The target was a nuclear transport factor 2 family protein from Actinomycetota.

Target sequence: MAEPEIERLLARYCQRCDDGDWEAFAELFAVDARFVVMGRTSEGRAAIRAFLEGSMPPERRGKHLIAQSDVEVDASGDTAFAVTDFTFVAKVDGGYAITSAGRYHDDLRRDAGGEWRFARREIRFL

Starting nanobody sequence: QVQLVESGGGSVQPGESLRLSCQASGRSLLVASMAWYRQAPGKQRELVARIFYDDRIEYGDSAWGRFTISRDNTRNTVYLQMTSLNVEDTAVYYCNGVYVGFYWLTEKESYWGRGTQVTVSS

Predicted complex (target, then binder):
Amino acid sequence: MAEPEIERLLARYCQRCDDGDWEAFAELFAVDARFVVMGRTSEGRAAIRAFLEGSMPPERRGKHLIAQSDVEVDASGDTAFAVTDFTFVAKVDGGYAITSAGRYHDDLRRDAGGEWRFARREIRFL
Amino acid sequence: QVQLVESGGGSVQPGESLRLSCQASGRSLLVASMAWYRQAPGKQRELVARIFYDDRIEYGDSAWGRFTISRDNTRNTVYLQMTSLNVEDTAVYYCNGVYVGFYWLTEKESYWGRGTQVTVSS
């Protein structure tokens, strides 16, 4: 069943980004994947990693909190679309703050080895 | 750090046109808006035009009907097309960018270019 594997992919994005595990983070993406935010597109694993790593130095990391995803797997069983609400929580002086919230719009692809990866992730902030 | 470099300024006669360019470079910050401001001698700096990341445009009073802001995302460049120039348009024109941190949208940073001189005289 594809949905548990897709849910794992979505969770791993959050955890690997939060931990700064950039090598393992980049592997979540197809080699030709696109990452889109506020009109900016990063193409390919190296560009996606460079953008996220450059944007998330250790002092700016926090926690991605995601809601249950609305997942639709195509008839082929090899592609899917997912829509996921998120909030980003960061440690601030005296506690924690939500520094952004929004929605992921994901195109997902199963590779030849059966591994689900992001083909495209678009972030739309609240 | 974001750097903004203006070009395309110069001297022209009344009624002529100029196109200003602003090339942006620097780290992976998200752009919320790009704008042109101007400052004539002895006057306050004023907004000429602003373009937001979603292509919404805001024009200042001085630009009404004569100036157009646009951008080319592939070149990281914003333009100001100025037509029907008159002596009152003589000023230093500044490029401004407002940027936000990724996932830190409550933090905004404003960057300014050095400016480019536009002189309209007979």
């Amino acid at each position: 069943m594809a949905e548990p594997e897709i849910e794992r992919l979505l969770a791993r994005y959050c955890q690997r980004c939060d931990d700064g595990d950039w090598e393992a983070f980049a592997e979540l993406f197809a080699v030709d994947a696109r990452f889109v935010v506020m009109g900016r597109t990063s193409e390919g694993r190296a560009a996606i990693r460079a953008f996220l790593e450059g944007s998330m130095p250790p002092e700016r990391r926090g926690k991605h909190l995601i809601a249950q995803s609305d997942v639709e797997v195509d008839a082929s069983g090899d592609t899917a679309f997912a829509v996921t609400d998120f909030t980003f929580v960061a440690k601030v002086d005296g506690g924690y703050a939500i520094t952004s919230a929004g929605r992921y719009h994901d195109d997902l692809r199963r590779d030849a080895g059966g591994e689900w990866r992001f083909a495209r992730r678009e972030i739309r902030f609240l | 750090q974001v750097q903004l470099v203006e070009s395309g300024g110069g001297s022209v006669q009344p009624g002529e046109s100029l196109r200003l360019s602003c090339q942006a470079s620097g780290r992976s910050l998200l752009v919320a808006s790009m704008a042109w401001y101007r400052q004539a001698p002895g006057k306050q700096r004023e907004l000429v035009a602003r373009i937001f990341y979603d292509d919404r445009i805001e024009y200042g009073d001085s630009a009404w009907g004569r100036f157009t802001i646009s951008r080319d995302n592939t070149r990281n460049t914003v333009y100001l097309q100025m037509t029907s120039l008159n002596v009152e348009d003589t000023a230093v024109y500044y490029c401004n960018g407002v940027y936000v941190g990724f996932y830190w949208l409550t933090e905004k940073e404003s960057y300014w270019g050095r400016g480019t001189q536009v002189t309209v005289s007979s």

All structures and effects on binding described here were inferred by computation, not observed in experiments.

## Trial 1: F102N

Binder F102, in CDR3, lay against a largely nonpolar pocket formed by target F35, V37, F51, L52, S55, M56, I123 and F125. Its replacement with asparagine was predicted to be severely damaging, and the starting sequence remained the working design. No reliable pose emerged. A small polar amide probably could not repay the cost of leaving water for such oily surroundings.

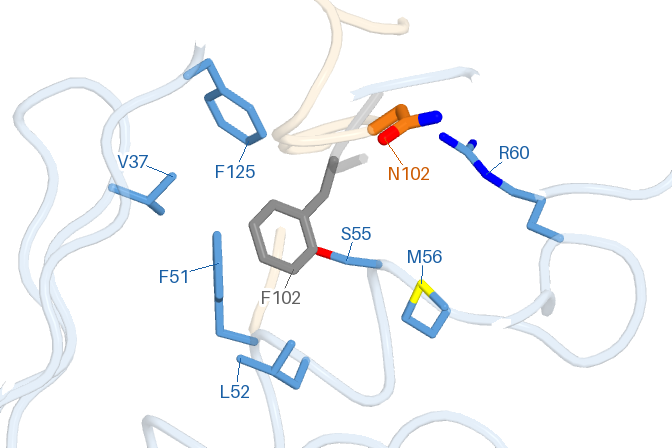
F102N, with the old side chain in gray, the new in orange, and target residues including V37, F51, M56 and F125 in blue. The close-ups each come from a single predicted structure, whose polar contacts are dashed; the description keeps to bonds found in a majority of the models.

## Trial 2: Y103F

Binder Y103 touched target M56, H64, F86, F88 and F125, hydrogen-bonding to H64 and Y104 through its side chain and to T99 and S100 through its backbone. Removing its hydroxyl with Y103F left predicted binding essentially unchanged, and tyrosine stayed. Phenylalanine contacted target L52, M56, H64 and F88 and kept the backbone bond to T99. The hydroxyl's bonds may have done little more than offset the cost of burying it.

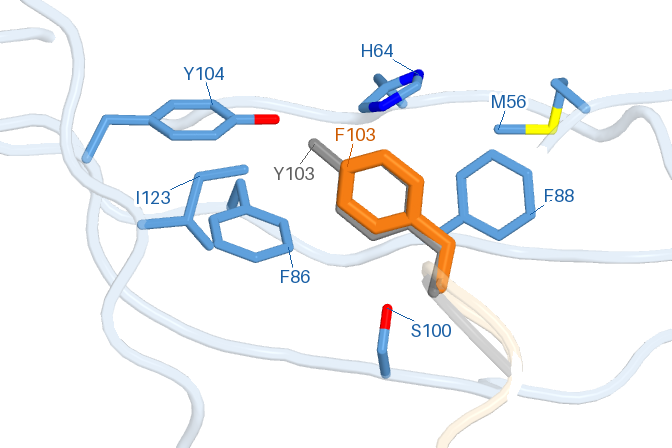
Y103F with target M56, H64, F88 and Y104.

## Trial 3: F102Y

F102Y added a hydroxyl to the binder ring that sat among target F35, L52, I123 and their neighbors. The replacement was predicted to be deleterious and was dropped. The variant could not be placed with confidence, but the pocket plausibly lacked either room or a partner for a polar tip.

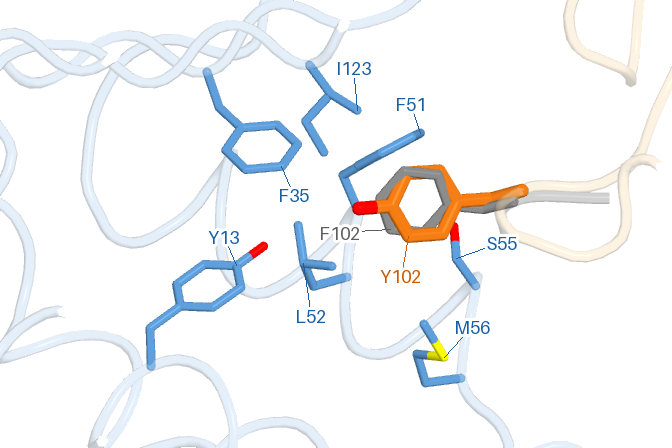
F102Y with target Y13, F35, L52 and I123.

## Trial 4: Y53F and W104R

Binder Y53, in CDR2, rested on target M38, while binder W104, in CDR3, lay against target R60, A90 and T99 and hydrogen-bonded to the R60 backbone. Together, Y53F and W104R reduced predicted binding, and neither was kept. The new contacts were uncertain. Trading a broad ring for a positive charge beside target R60 may have been unfavorable, although the effects of the two replacements could not be separated.

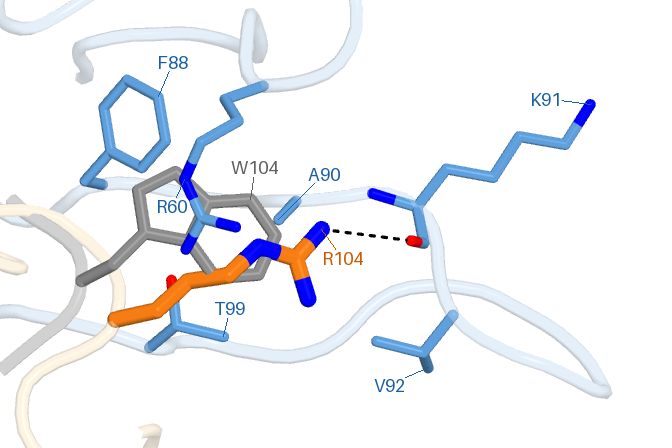
W104R with target R60, A90, K91 and T99.

## Trial 5: F102R

Arginine took the place of binder F102, whose ring had met target V37, F51, M56 and F125. Predicted binding was greatly reduced, so phenylalanine remained. No dependable model of the complex resulted. Burying a charge among hydrocarbon and sulfur groups is costly, which was the likely difficulty here.

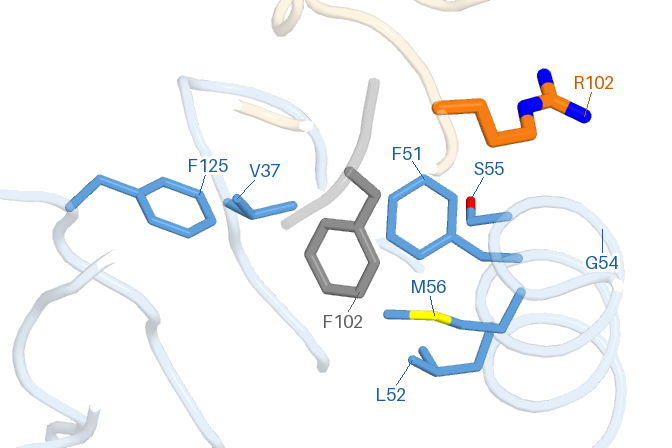
F102R laid onto the earlier design's pose, with target V37, F51, M56 and F125.

## Trial 6: L30I

In CDR1, binder L30 contacted target V37, M38 and F51. Exchanging it for its isomer isoleucine was predicted to be strongly deleterious, and the working design kept leucine. There was no trustworthy pose to explain so large an effect. Isoleucine branches closer to the backbone, so shape may have mattered where hydrophobicity hardly differed.

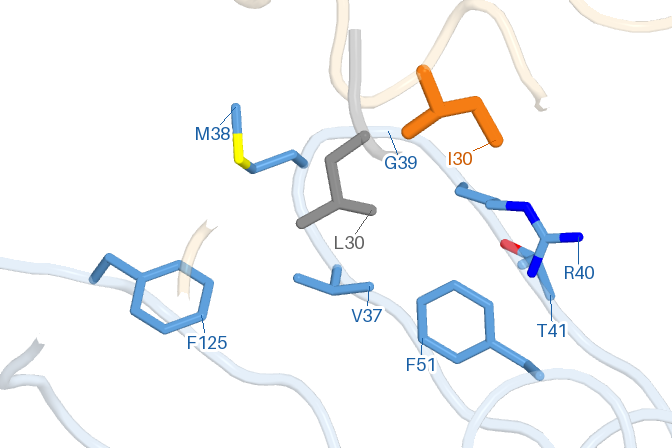
L30I superimposed on the earlier design's pose, with target V37, M38, R40 and F51.

## Trial 7: L105E and E107N

In CDR3, binder L105 touched target S100 and F125 and formed a backbone-to-backbone hydrogen bond with T99. Binder E107 made a salt bridge to target R60. The combination of L105E and E107N was predicted to be highly damaging and was discarded. Its binding geometry remained unresolved. A carboxylate near target F125, the loss of the charge paired with R60, or both could have been responsible.

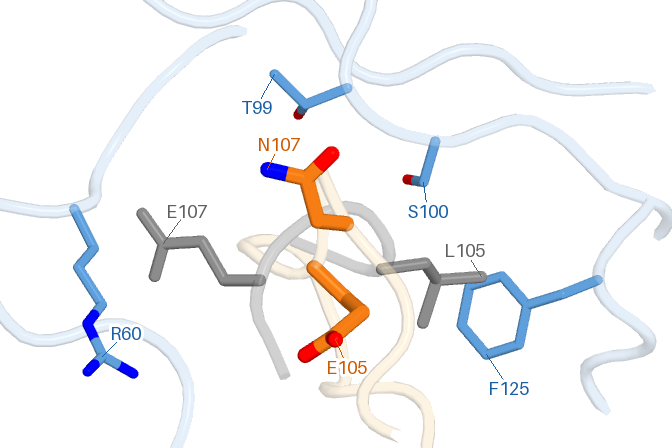
L105E and E107N with target R60, T99, S100 and F125.

## Trial 8: V100S

Binder V100, a CDR3 residue leaning on target M38, was changed to serine. Predicted binding was sharply reduced, and valine was retained. The variant had no convincing placement on the target. Valine may have covered the methionine or braced the binder's own loop in a way that a small polar side chain could not.

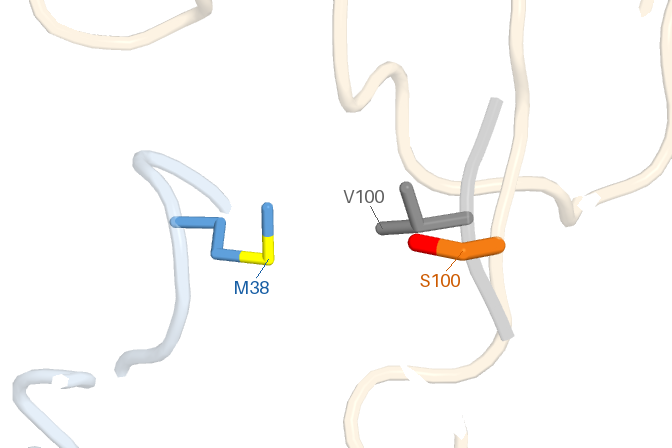
V100S with target M38.

## Trial 9: L30M

L30M put an unbranched side chain where the binder's leucine met target V37, M38 and F51. It was predicted to be tolerated but, offering no clear gain, was not adopted. Methionine touched the same residues. Elsewhere, binder Y53 gained a hydrogen bond to the target F125 backbone, and binder T106 reached target T99. Flexible methionine could presumably follow leucine's contour where isoleucine could not.

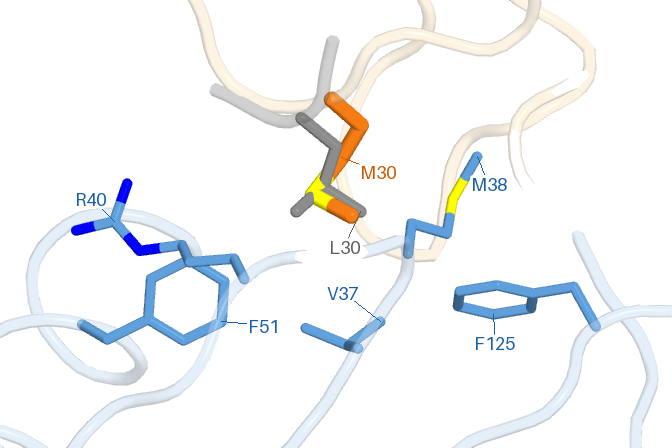
L30M with target V37, M38 and F51.

## Trial 10: V31Y

Binder V31, in CDR1, only grazed target M38. Tyrosine at this position was predicted to be severely deleterious and was not carried forward. No credible pose was obtained, and the faint original contact did not explain the loss. The large ring may have crowded the target or the neighboring binder loops.

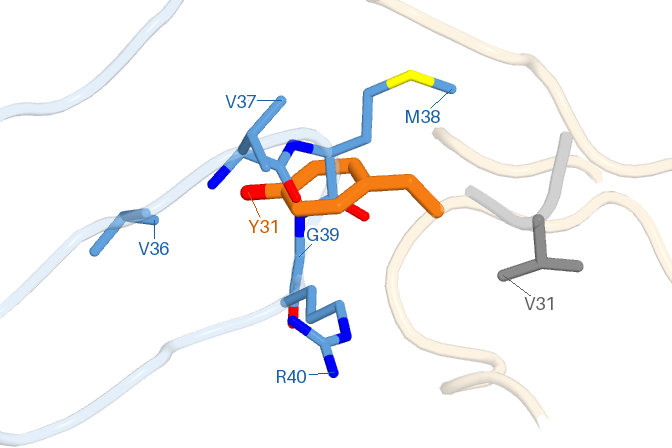
V31Y laid onto the earlier design's pose, with target V37, M38 and G39.

## Trial 11: S28F

Binder S28, also in CDR1, touched target F51. Its replacement with phenylalanine was predicted to be advantageous, and S28F entered the working design. The ring spread across target R40, A50, F51 and G54. Binder T106 gained contact with target T99, while binder L105 lost contact with target S100. The benefit probably came from covering a stretch of helix surface that serine was too small to reach.

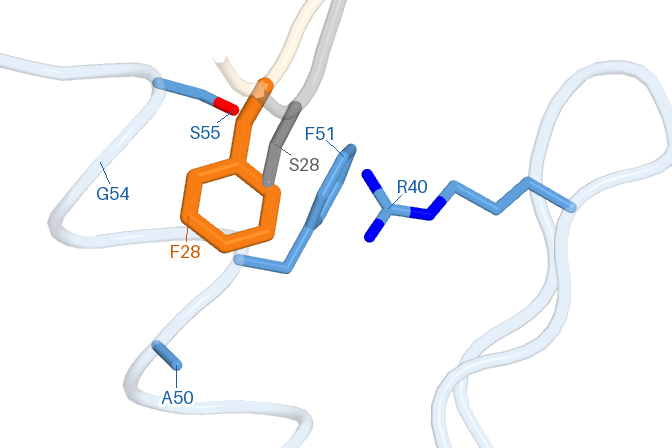
S28F with target R40, A50, F51 and G54.

## Trial 12: F28H and W104L

This trial replaced binder F28, on target R40, A50, F51 and G54, with histidine, and binder W104, on target R60, A90, V92 and T99, with leucine. Predicted binding was much reduced, and both original rings stayed.

Histidine merely brushed target R40, and leucine kept only the T99 contact, without the bond to R60. Binder Y103 also lost its contact with target F86 and its bonds to target S100 and Y104. Both loops appeared to loosen, so neither replacement could be singled out.

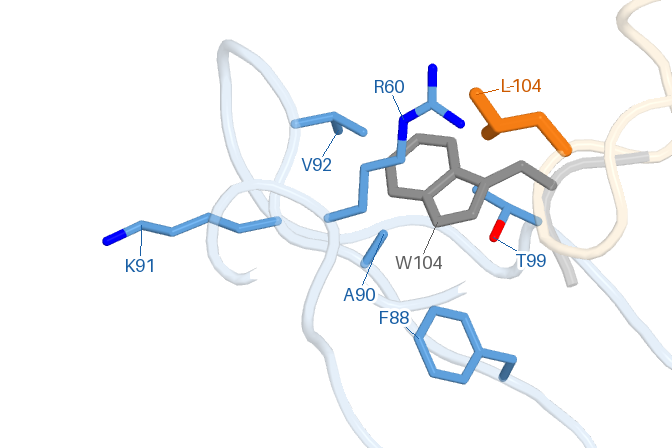
W104L with target R60, A90, V92 and T99.

## Trial 13: Y103H

Y103H altered the binder ring that lay among target M56, F86, F88 and F125 and hydrogen-bonded to target H64 and Y104. Predicted binding was improved, and the replacement joined S28F in the working design.

Histidine hydrogen-bonded to target H64 and S100, nestled against H64, F86, F88 and F125, and preserved the backbone bond to T99. The backbone of binder R27 also gained a bond to target R40. Since phenylalanine had been neutral here, the compact imidazole may have placed its polar atoms more profitably than tyrosine did while still supplying an aromatic face.

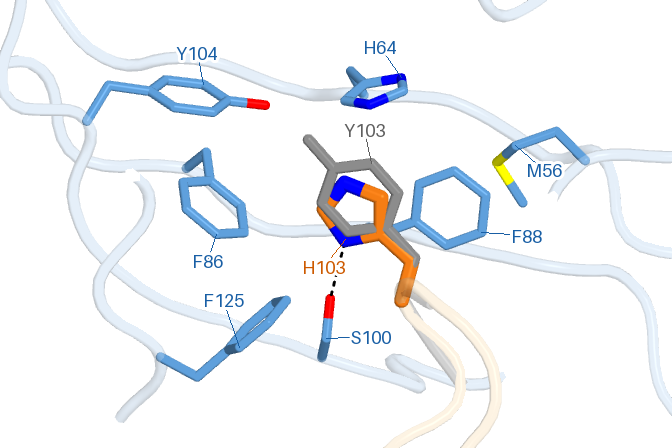
Y103H with target H64, F86, F88 and S100.

## Trial 14: Y53E and L105N

Binder Y53 contacted target M38, and binder L105 touched target F125 while pairing with the T99 backbone. Y53E with L105N was predicted to be damaging, and the pair was set aside. Both new residues maintained those contacts, and asparagine also reached target S100. Binder R75 met target G39, while binder F28 slipped off target S55. The contacts gave no clear explanation, though polar groups may have been poorer company for the nonpolar surface.

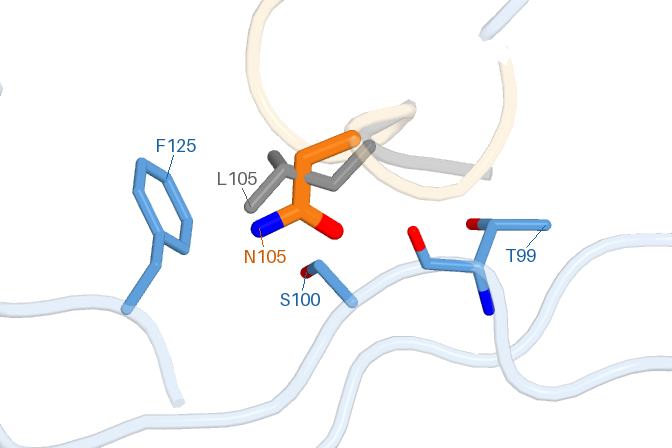
L105N with target T99, S100 and F125.

## Trial 15: V31P and F102L

Proline replaced binder V31, at the fringe of target M38, and leucine replaced binder F102, in the pocket lined by target F35, V37, F51, L52 and their neighbors. The pair was predicted to be beneficial, and both passed into the working design.

Proline still only skimmed target M38, and leucine's contacts narrowed to target V37, S55 and M56. Binder H103 gained contact with target M56, and binder F28 lost contact with target S55. These shifts did not readily explain the gain. Proline may have stiffened CDR1, or leucine may have let CDR3 settle while keeping the pocket nonpolar, but neither was tested alone.

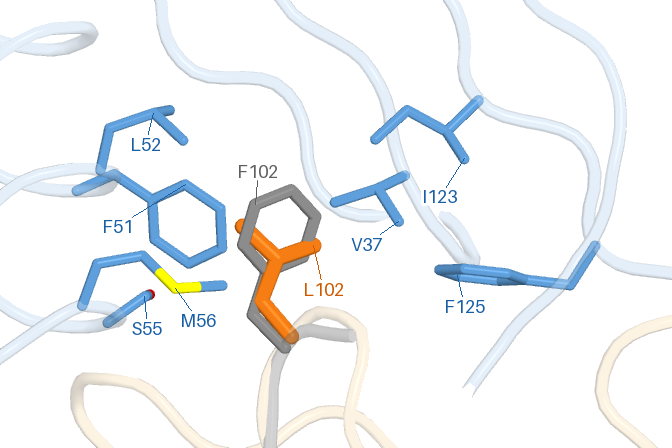
F102L with target V37, F51, S55 and M56.

## Trial 16: F28S

Binder F28, by now resting on target F51 and G54, was returned to serine. The reversal was predicted to be strongly damaging, so phenylalanine was kept. Serine scarcely reached target A50 and G54, and binder W104 lost contact with target V92. This supported the inference that covering the helix mattered, even after other positions had changed.

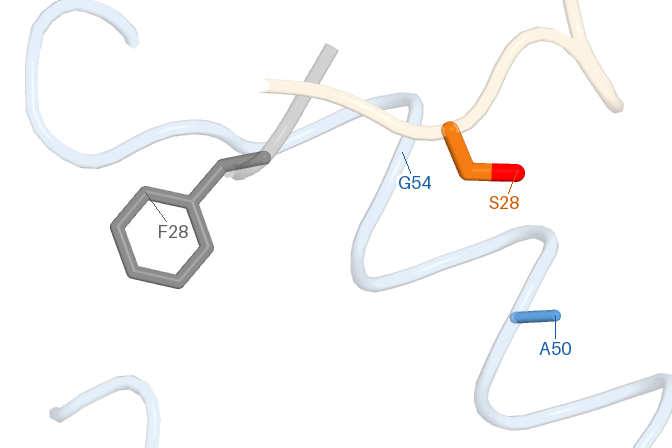
F28S with target A50 and G54, the old binder laid onto the new pose.

## Trial 17: L105Q

Binder L105 lay against target M38 and F125, its backbone bonded to that of target T99. Glutamine in its place was predicted to be neutral, and the working design retained leucine. Glutamine preserved the backbone bond and the F125 contact, and touched target S100 instead of M38. Its methylene groups may have stood in for leucine, suggesting that polarity alone was no obstacle here.

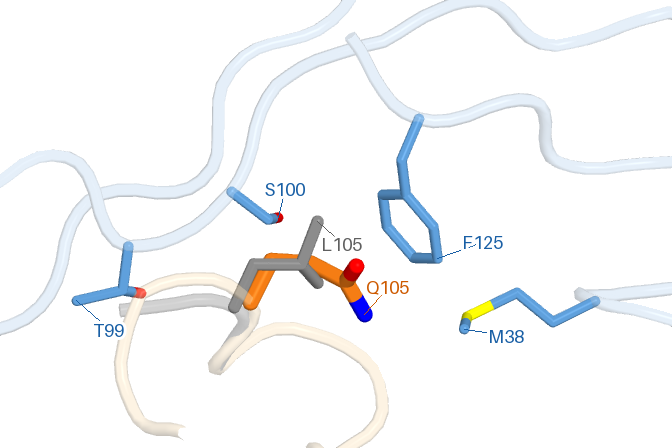
L105Q with target M38, T99, S100 and F125.

## The resulting design

The best design overall came from trial 15 and carried S28F, V31P, F102L and Y103H. Its predicted binding was greatly improved over the start, and its interface was modelled with confidence.

Final sequence: QVQLVESGGGSVQPGESLRLSCQASGRFLLPASMAWYRQAPGKQRELVARIFYDDRIEYGDSAWGRFTISRDNTRNTVYLQMTSLNVEDTAVYYCNGVYVGLHWLTEKESYWGRGTQVTVSS

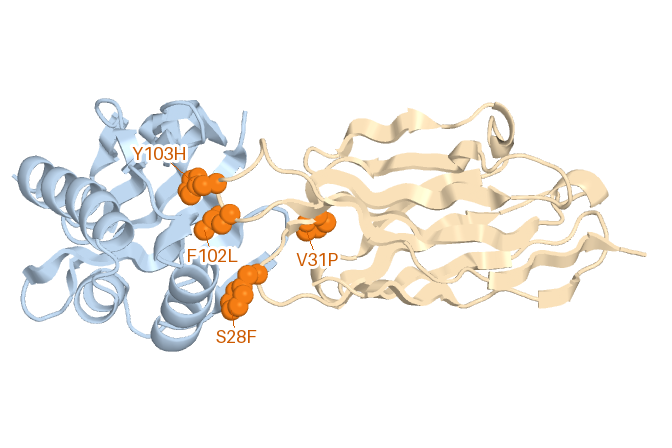
The whole final complex, with the target in pale blue, the binder in pale orange and the side chains that differ from the start as orange spheres.

## What the predictions favored

CDR3 carried the core of the modelled interface. At binder position 102, the predictions favored a nonpolar side chain facing target V37 and M56, either phenylalanine or, alongside P31, leucine. At 103 they favored an aromatic ring, best of all a histidine bonded to target H64 and S100. Position 105 accepted leucine or glutamine, with its backbone paired to target T99. Binder W104 and E107 engaged target R60, and binder Y53 covered target M38, but these were replaced only in pairs, so their individual worth stayed uncertain.

On the adjoining surface, the predictions favored phenylalanine at binder position 28 over target F51 and G54, leucine or methionine at 30 against target V37, M38 and F51, valine at 100 on target M38, and a compact residue at 31.

The binder choices to avoid were polar or charged groups at 102, serine at 28 or 100, isoleucine at 30 and tyrosine at 31. Overall, predicted binding was best served by nonpolar side chains of the right shape, with polar groups placed where the target offered them partners.